User: The target is an H-type lectin domain protein from the pseudomallei group.

Target sequence: MTQKFVGTHVVGPREKLPSGKPWINAPLTVKVPFPAAFNAIPIVVASALQDPKHTSTYPDTFAVTVISVTKTDFTVNICRADYVRDNYTTSGWGQNLHLSYIAETPA

Starting minibinder: SELAEDIATLRRILRSIRRQMREARRNGKPGLFQSLARDYRFGMRLFRKWRRELRKEIAAALS

Modelled complex:
Amino acid sequence: MTQKFVGTHVVGPREKLPSGKPWINAPLTVKVPFPAAFNAIPIVVASALQDPKHTSTYPDTFAVTVISVTKTDFTVNICRADYVRDNYTTSGWGQNLHLSYIAETPA
Amino acid sequence: SELAEDIATLRRILRSIRRQMREARRNGKPGLFQSLARDYRFGMRLFRKWRRELRKEIAAALS
């Protein structure tokens, strides 16, 4: 029996850390609960989309990696993928990101 | 329909993953690229599956 869910989890703004801290470039780890438990561990595909209310025409780009999935939740790492210069990465963002995902159990 | 809305959401997710893949290649991050490509392939398989299901719904509604 297949189960499917399509959802969006709002990830609020992230403050930039002071420069010079090694962890300032670390991804933000976000755990997202499913609305109901799956009967088997689903496969999850997710991405960070812009807040629909965001008025800037500049498309902020984020890398989202699914790092774990259980029957009740999944966990992602989020970091910026635009302007990636390893020595000048800005770790914060000012908009509410829409972490949009699909989850489906295998047939 | 709900399925049509789900397909639209999946299309937006896939478009975003493609953008991330381009950035990963541009920035010389092959491990990230491969992880994103795996997600993209799975998402495209679901996209095609859900589109086939939607076409069946439309055909049934017209009969």

Model: Every structure and outcome here comes from a prediction model, with no binding measured.

User: In the binder's first helix, Gln20 hydrogen-bonds to target Ser47 and the Phe62 and Val64 backbone, while Glu23 rests against target Thr61 and Ala81. Is binding lost with Gln20 to Glu and Glu23 to Thr?

Model: Yes, predicted binding declines. The variant has no reliable placement, so contacts cannot explain why. The starting design remains the parent.

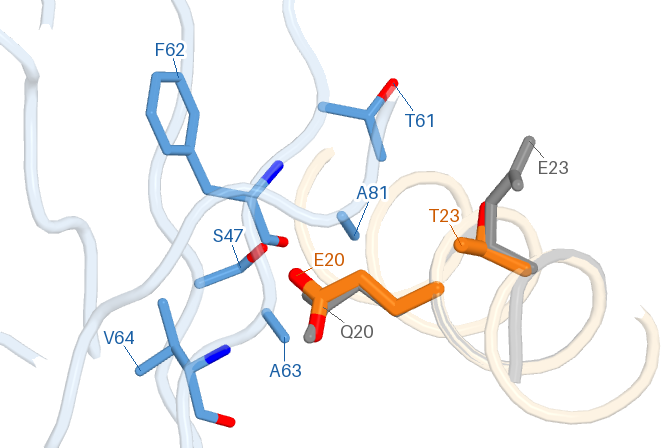
Gln20 to Glu and Glu23 to Thr on the parent's pose, with old side chains gray, new ones orange and target residues, including Ser47 and Thr61, blue. Throughout, dashed lines are the polar contacts of just the one model drawn; the discussion ignores those that don't recur across predictions.

User: On that helix, Asp6 forms a salt bridge with target Lys4, and Leu10 meets target Ile102. Predict the consequence of Asp6 to Met with Leu10 to His.

Model: Probably weaker engagement, with an uncertain pose, so the parent stays. Losing the charge pair or putting a polar ring against Ile102 could be responsible.

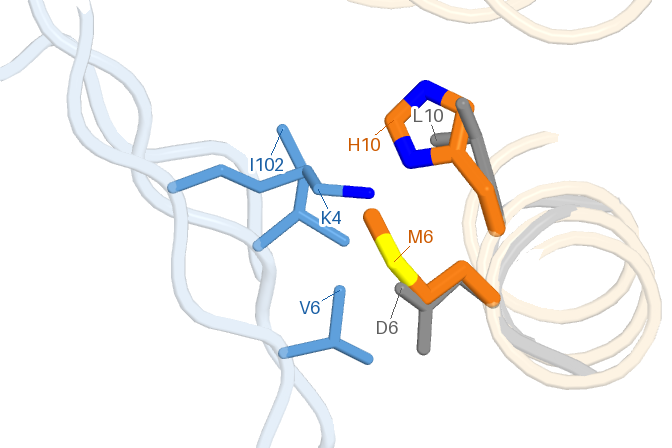
Asp6 to Met and Leu10 to His on the parent's pose, near target Lys4, Val6 and Ile102.

User: First-helix Ile13 nestles among target Ala46, Ser47, Ser100 and Tyr101. How does binding shift with Ile13 to Leu plus Gln20 to Phe?

Model: It shifts sharply downward in the prediction, and neither change is kept. No dependable pose emerges. Leucine branches differently and phenylalanine cannot make glutamine's hydrogen bonds, so either may matter.

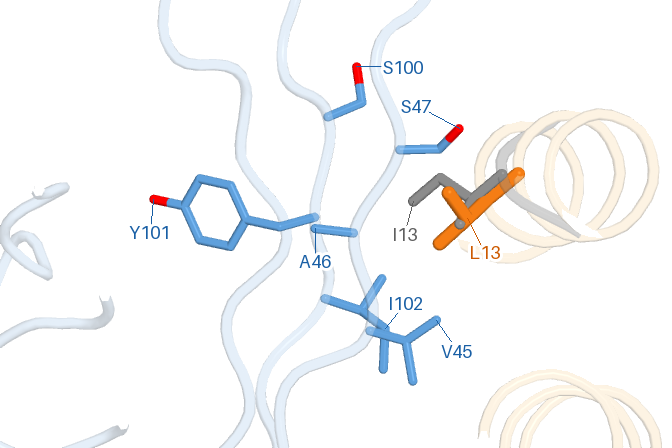
Ile13 to Leu on the parent's pose, near target Ala46, Ser100 and Tyr101.

User: The binder's loop residue Lys29 grazes target Asp86. What is the expected affinity change for Lys29 to Met with Glu23 to Thr?

Model: A predicted increase, making this the new parent. Thr23 keeps the Thr61 and Ala81 contacts, and Met29 brushes target Arg80 and Ala81. Binder Ser35 and Leu36 now reach target Thr65, and Leu36 also meets Ala63, though binder Trp50 leaves target Val6. Closer seating of the second helix may explain the gain, but neither change is isolated.

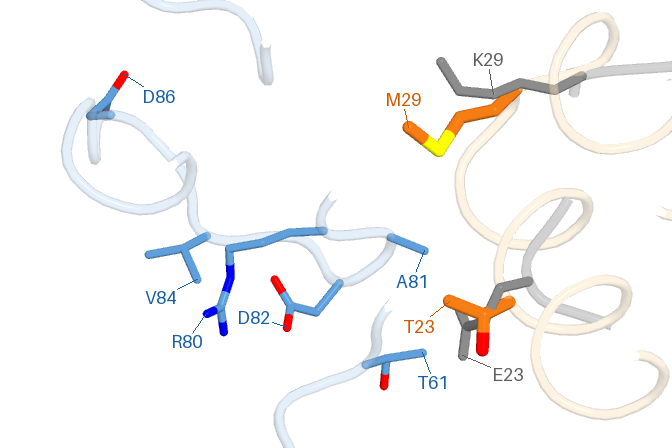
Glu23 to Thr and Lys29 to Met, near target Thr61, Arg80 and Ala81.

User: Gln20 now touches target Phe62 and Ala63 and bonds to the Val64 backbone. Second-helix Lys49 pairs with target Glu104. Does Gln20 to Asn with Lys49 to Arg cost us anything?

Model: Yes, modelled binding drops, so the parent stays. Arg49 retains the salt bridge, but Asn20 bonds to the Phe62 backbone instead, and binder Ile13 loses target Val45 and Ala46. Asparagine may be too short to hold the helix in position.

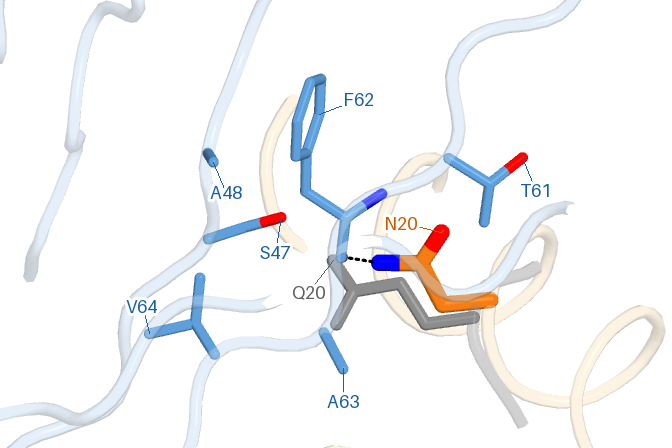
Gln20 to Asn, near target Phe62, Ala63 and Val64.

User: Ile13 contacts target Val45, Ala46, Ser100 and Tyr101, and second-helix Ser35 touches target Thr65. Is binding lost with Ile13 to Val and Ser35 to Val?

Model: Yes, it is predicted to decline, and both are dropped. The pose is uncertain, though a smaller residue at 13 might underfill its site.

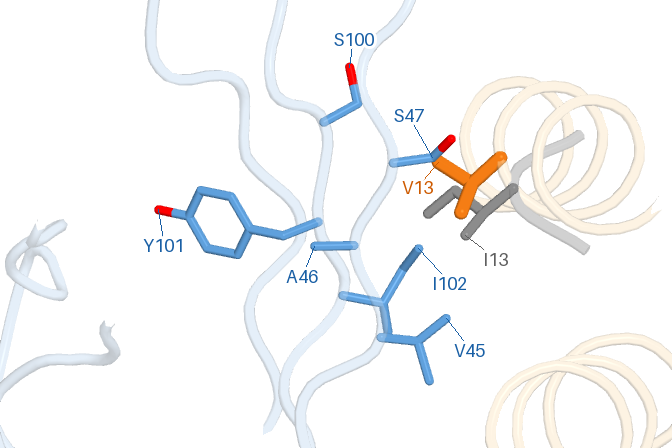
Ile13 to Val, near target Val45, Ala46 and Tyr101.

User: First-helix Thr9 lies against target Val6, and second-helix Asp39 bonds to the target's Val66 backbone. Predict the consequence of changing both to Tyr.

Model: Probably much weaker engagement, so the parent stands. The model cannot place this variant confidently. Bulky rings replacing small side chains may crowd the target's strands.

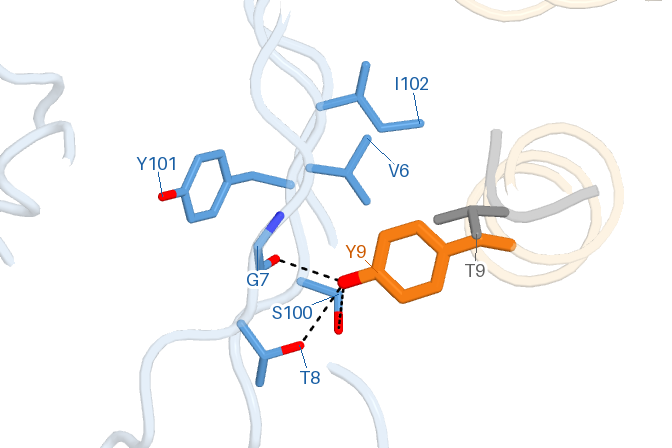
Thr9 to Tyr, near target Val6 and Ile102.

User: With Ile13 in that site and Thr23 against target Thr61 and Ala81, how does binding shift for Ile13 to Thr plus Thr23 to Asn?

Model: Steeply downward, by prediction, and neither is retained. There is no trustworthy pose, but threonine at 13 plausibly gives up nonpolar contact.

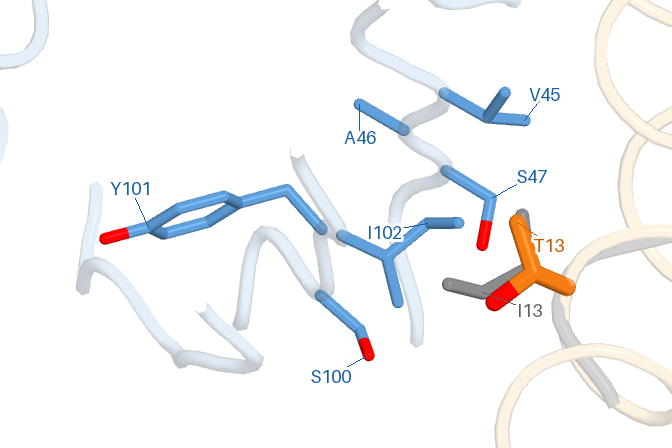
Ile13 to Thr on the parent's pose, near target Val45, Ala46 and Tyr101.

User: Gln20 still bonds to the target's Val64 backbone, and second-helix Phe42 leans on target Ile43. What affinity change is expected for Gln20 to Glu with Phe42 to Thr?

Model: A large predicted increase, and this becomes the parent. Glu20 keeps glutamine's contacts and restores the hydrogen bond to target Ser47, while Thr42 only skims Ile43 and Val45. That bond may help, as may shedding the ring. Glu20 with Thr23 fared worse in the first step, so the surrounding residues apparently matter.

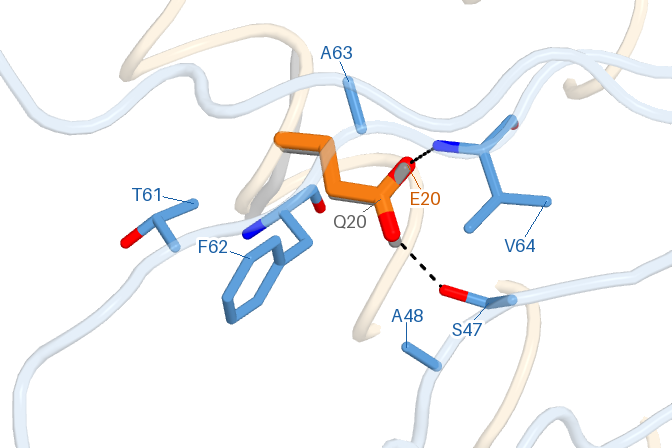
Gln20 to Glu, near target Ser47, Phe62 and Val64.

User: Second-helix Gln34 has no lasting target contact, and Lys49 pairs with target Glu104. Does changing both to Arg cost us anything?

Model: No, predicted binding holds about level, and the parent stays. Arg34 also makes no lasting contact, and Arg49 preserves the salt bridge, so either positive side chain seems to serve at 49.

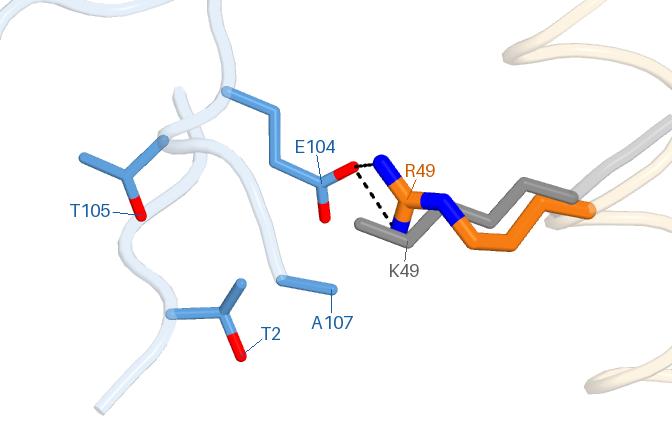
Lys49 to Arg, near target Glu104.

User: First-helix Arg12 grazes target Leu49, and Asp39 bonds to the target's Val66 backbone. Is binding lost with Arg12 to Leu and Asp39 to Glu?

Model: No, it is roughly preserved in the model, and the parent is unchanged. Leu12 remains peripheral. The longer Glu39 touches target Val45 and bonds to the Ala46 backbone instead, while binder Ser35 leaves target Thr65. These trades may cancel.

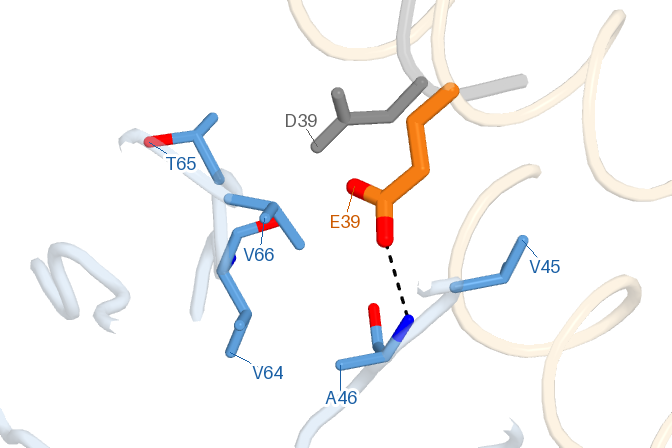
Asp39 to Glu, near target Val45, Ala46 and Val66.

User: Ile13 still fills its site by target Ala46, and Ser35 touches target Thr65. Predict the consequence of Ile13 to Phe with Ser35 to Ala.

Model: Probably far weaker engagement, so both are discarded. Ala35 keeps its contact, while Phe13 trades target Ala46 for Ser47 and Ile102. Binder Asp6 and Thr9 lose their contact with target Val6, and Glu20 loses its Ser47 bond, suggesting that the ring displaces the first helix.

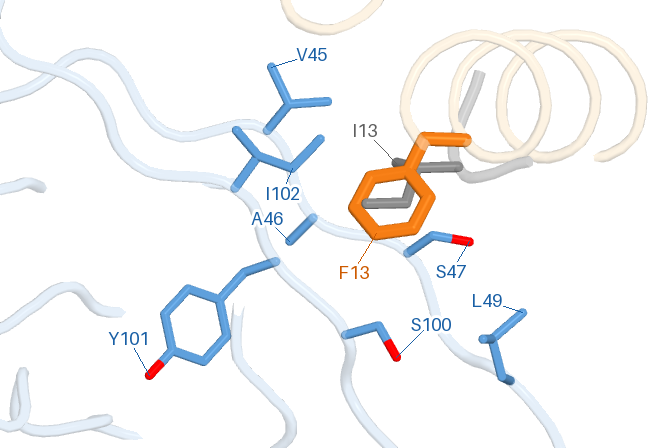
Ile13 to Phe, near target Val45, Ser47 and Ile102.

User: First-helix Arg26 has no stable target partner. How does binding shift with Arg26 to Lys plus Lys49 to Arg, opposite target Glu104?

Model: Computed binding hardly shifts, so the parent remains. Lys26 finds no partner either, and the salt bridge persists, as one might expect when both charges are conserved.

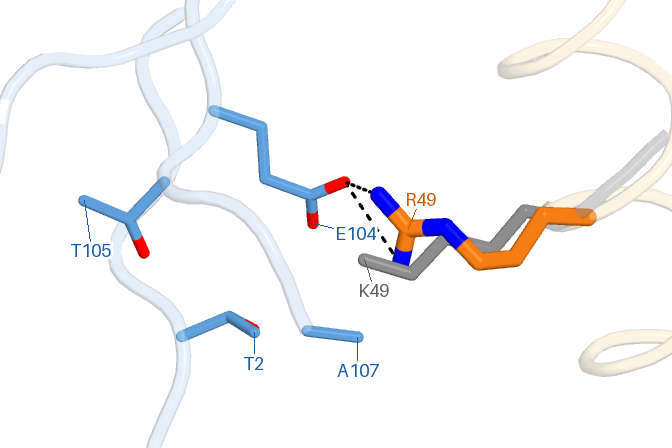
Lys49 to Arg, beside target Glu104 and Thr105.

User: First-helix Leu3 brushes target Lys4, and Glu20 bonds to target Ser47 and the Val64 backbone. What affinity change is expected for Leu3 to Glu with Glu20 to Leu?

Model: A predicted decrease, so neither is kept. Glu3 makes no lasting contact. Leu20 still touches target Phe62 and Ala63 but cannot make those hydrogen bonds, and binder Ser16 also loses its bond to Ser47. A new bond from binder Arg38 to the target's Val66 backbone apparently does not compensate.

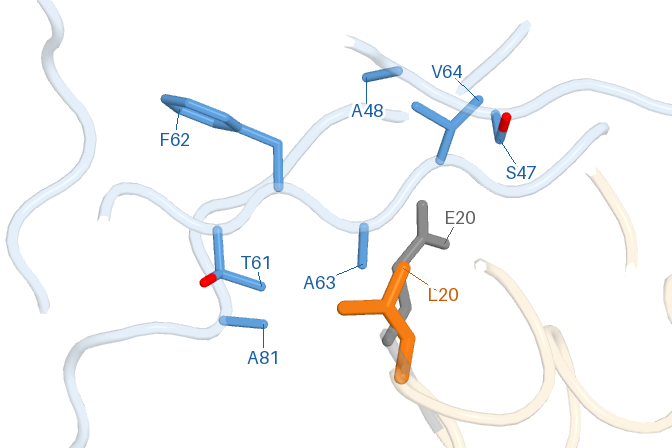
Glu20 to Leu, near target Ser47, Phe62 and Val64.

User: Second-helix Leu32 covers target Ala63 and Cys79, and Lys49 pairs with target Glu104. Does Leu32 to Gly with Lys49 to Val cost us anything?

Model: Yes, a great deal of predicted binding, and the parent stays. Gly32 only grazes target Thr65, and Val49 loses the salt bridge, although binder Arg38 again bonds to the Val66 backbone. Both losses may count, and glycine may also loosen the helix.

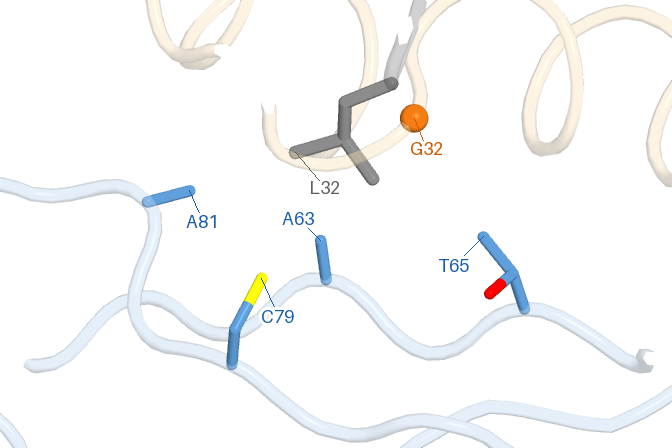
Leu32 to Gly, near target Ala63, Thr65 and Cys79.

User: With Ser35 against target Thr65 and Lys49 opposite target Glu104, is binding lost with Ser35 to Gln and Lys49 to Arg?

Model: No, it is predicted to be largely preserved, leaving the parent in place. Both contacts survive, suggesting that position 35 has room for a longer polar side chain.

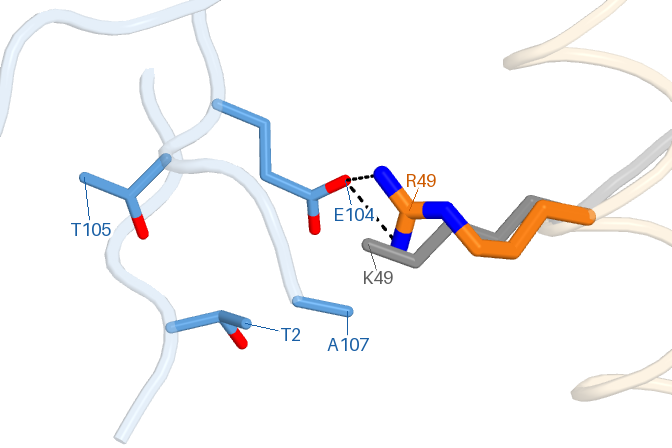
Lys49 to Arg, with target Glu104 and Ala107.

User: Which design is best overall?

Model: The one carrying Gln20 to Glu, Glu23 to Thr, Lys29 to Met and Phe42 to Thr. It is predicted to bind far better than the start, with a confidently modelled interface.

Final sequence: SELAEDIATLRRILRSIRREMRTARRNGMPGLFQSLARDYRTGMRLFRKWRRELRKEIAAALS

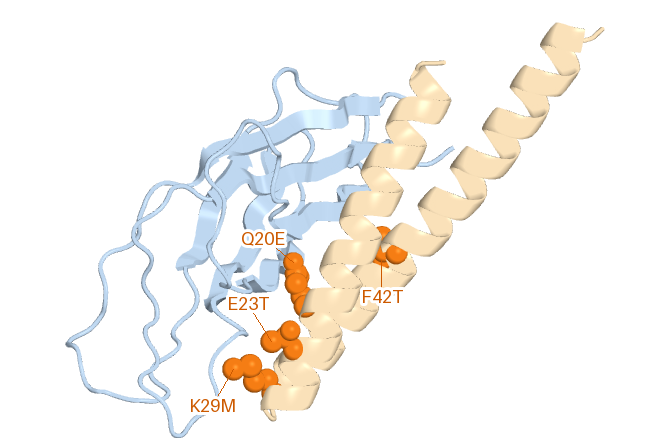
The final complex, with the target pale blue, the binder pale orange and changed side chains as orange spheres.

User: What does this target want from a binder?

Model: The predictions favor two helices lying across its strands, though paired changes leave individual roles as inferences.

On the first helix, they favor Ile13 against target Val45, Ala46, Ser100 and Tyr101, since every variant replacing it fared worse. Position 20 suits a polar side chain long enough to reach target Ser47 and the Val64 backbone, with Glu favored alongside Thr23, Met29 and Thr42. Binder Asp6 pairs with target Lys4, Thr9 meets Val6, and Ser16 bonds to Ser47.

Leucines at binder positions 10, 32, 36 and 46 supply nonpolar contact around target Ile102 and Ala63, joined by Trp50 at Ile102. On the second helix, the predictions favor Asp or Glu at 39 for backbone bonding, and Lys or Arg at 49 opposite target Glu104. Positions 12, 26, 34 and 35 appear more tolerant.

They disfavor aromatic rings at 9, 13, 20 and 39, a short or nonpolar residue at 20, and removing Leu32 together with the charge at 49.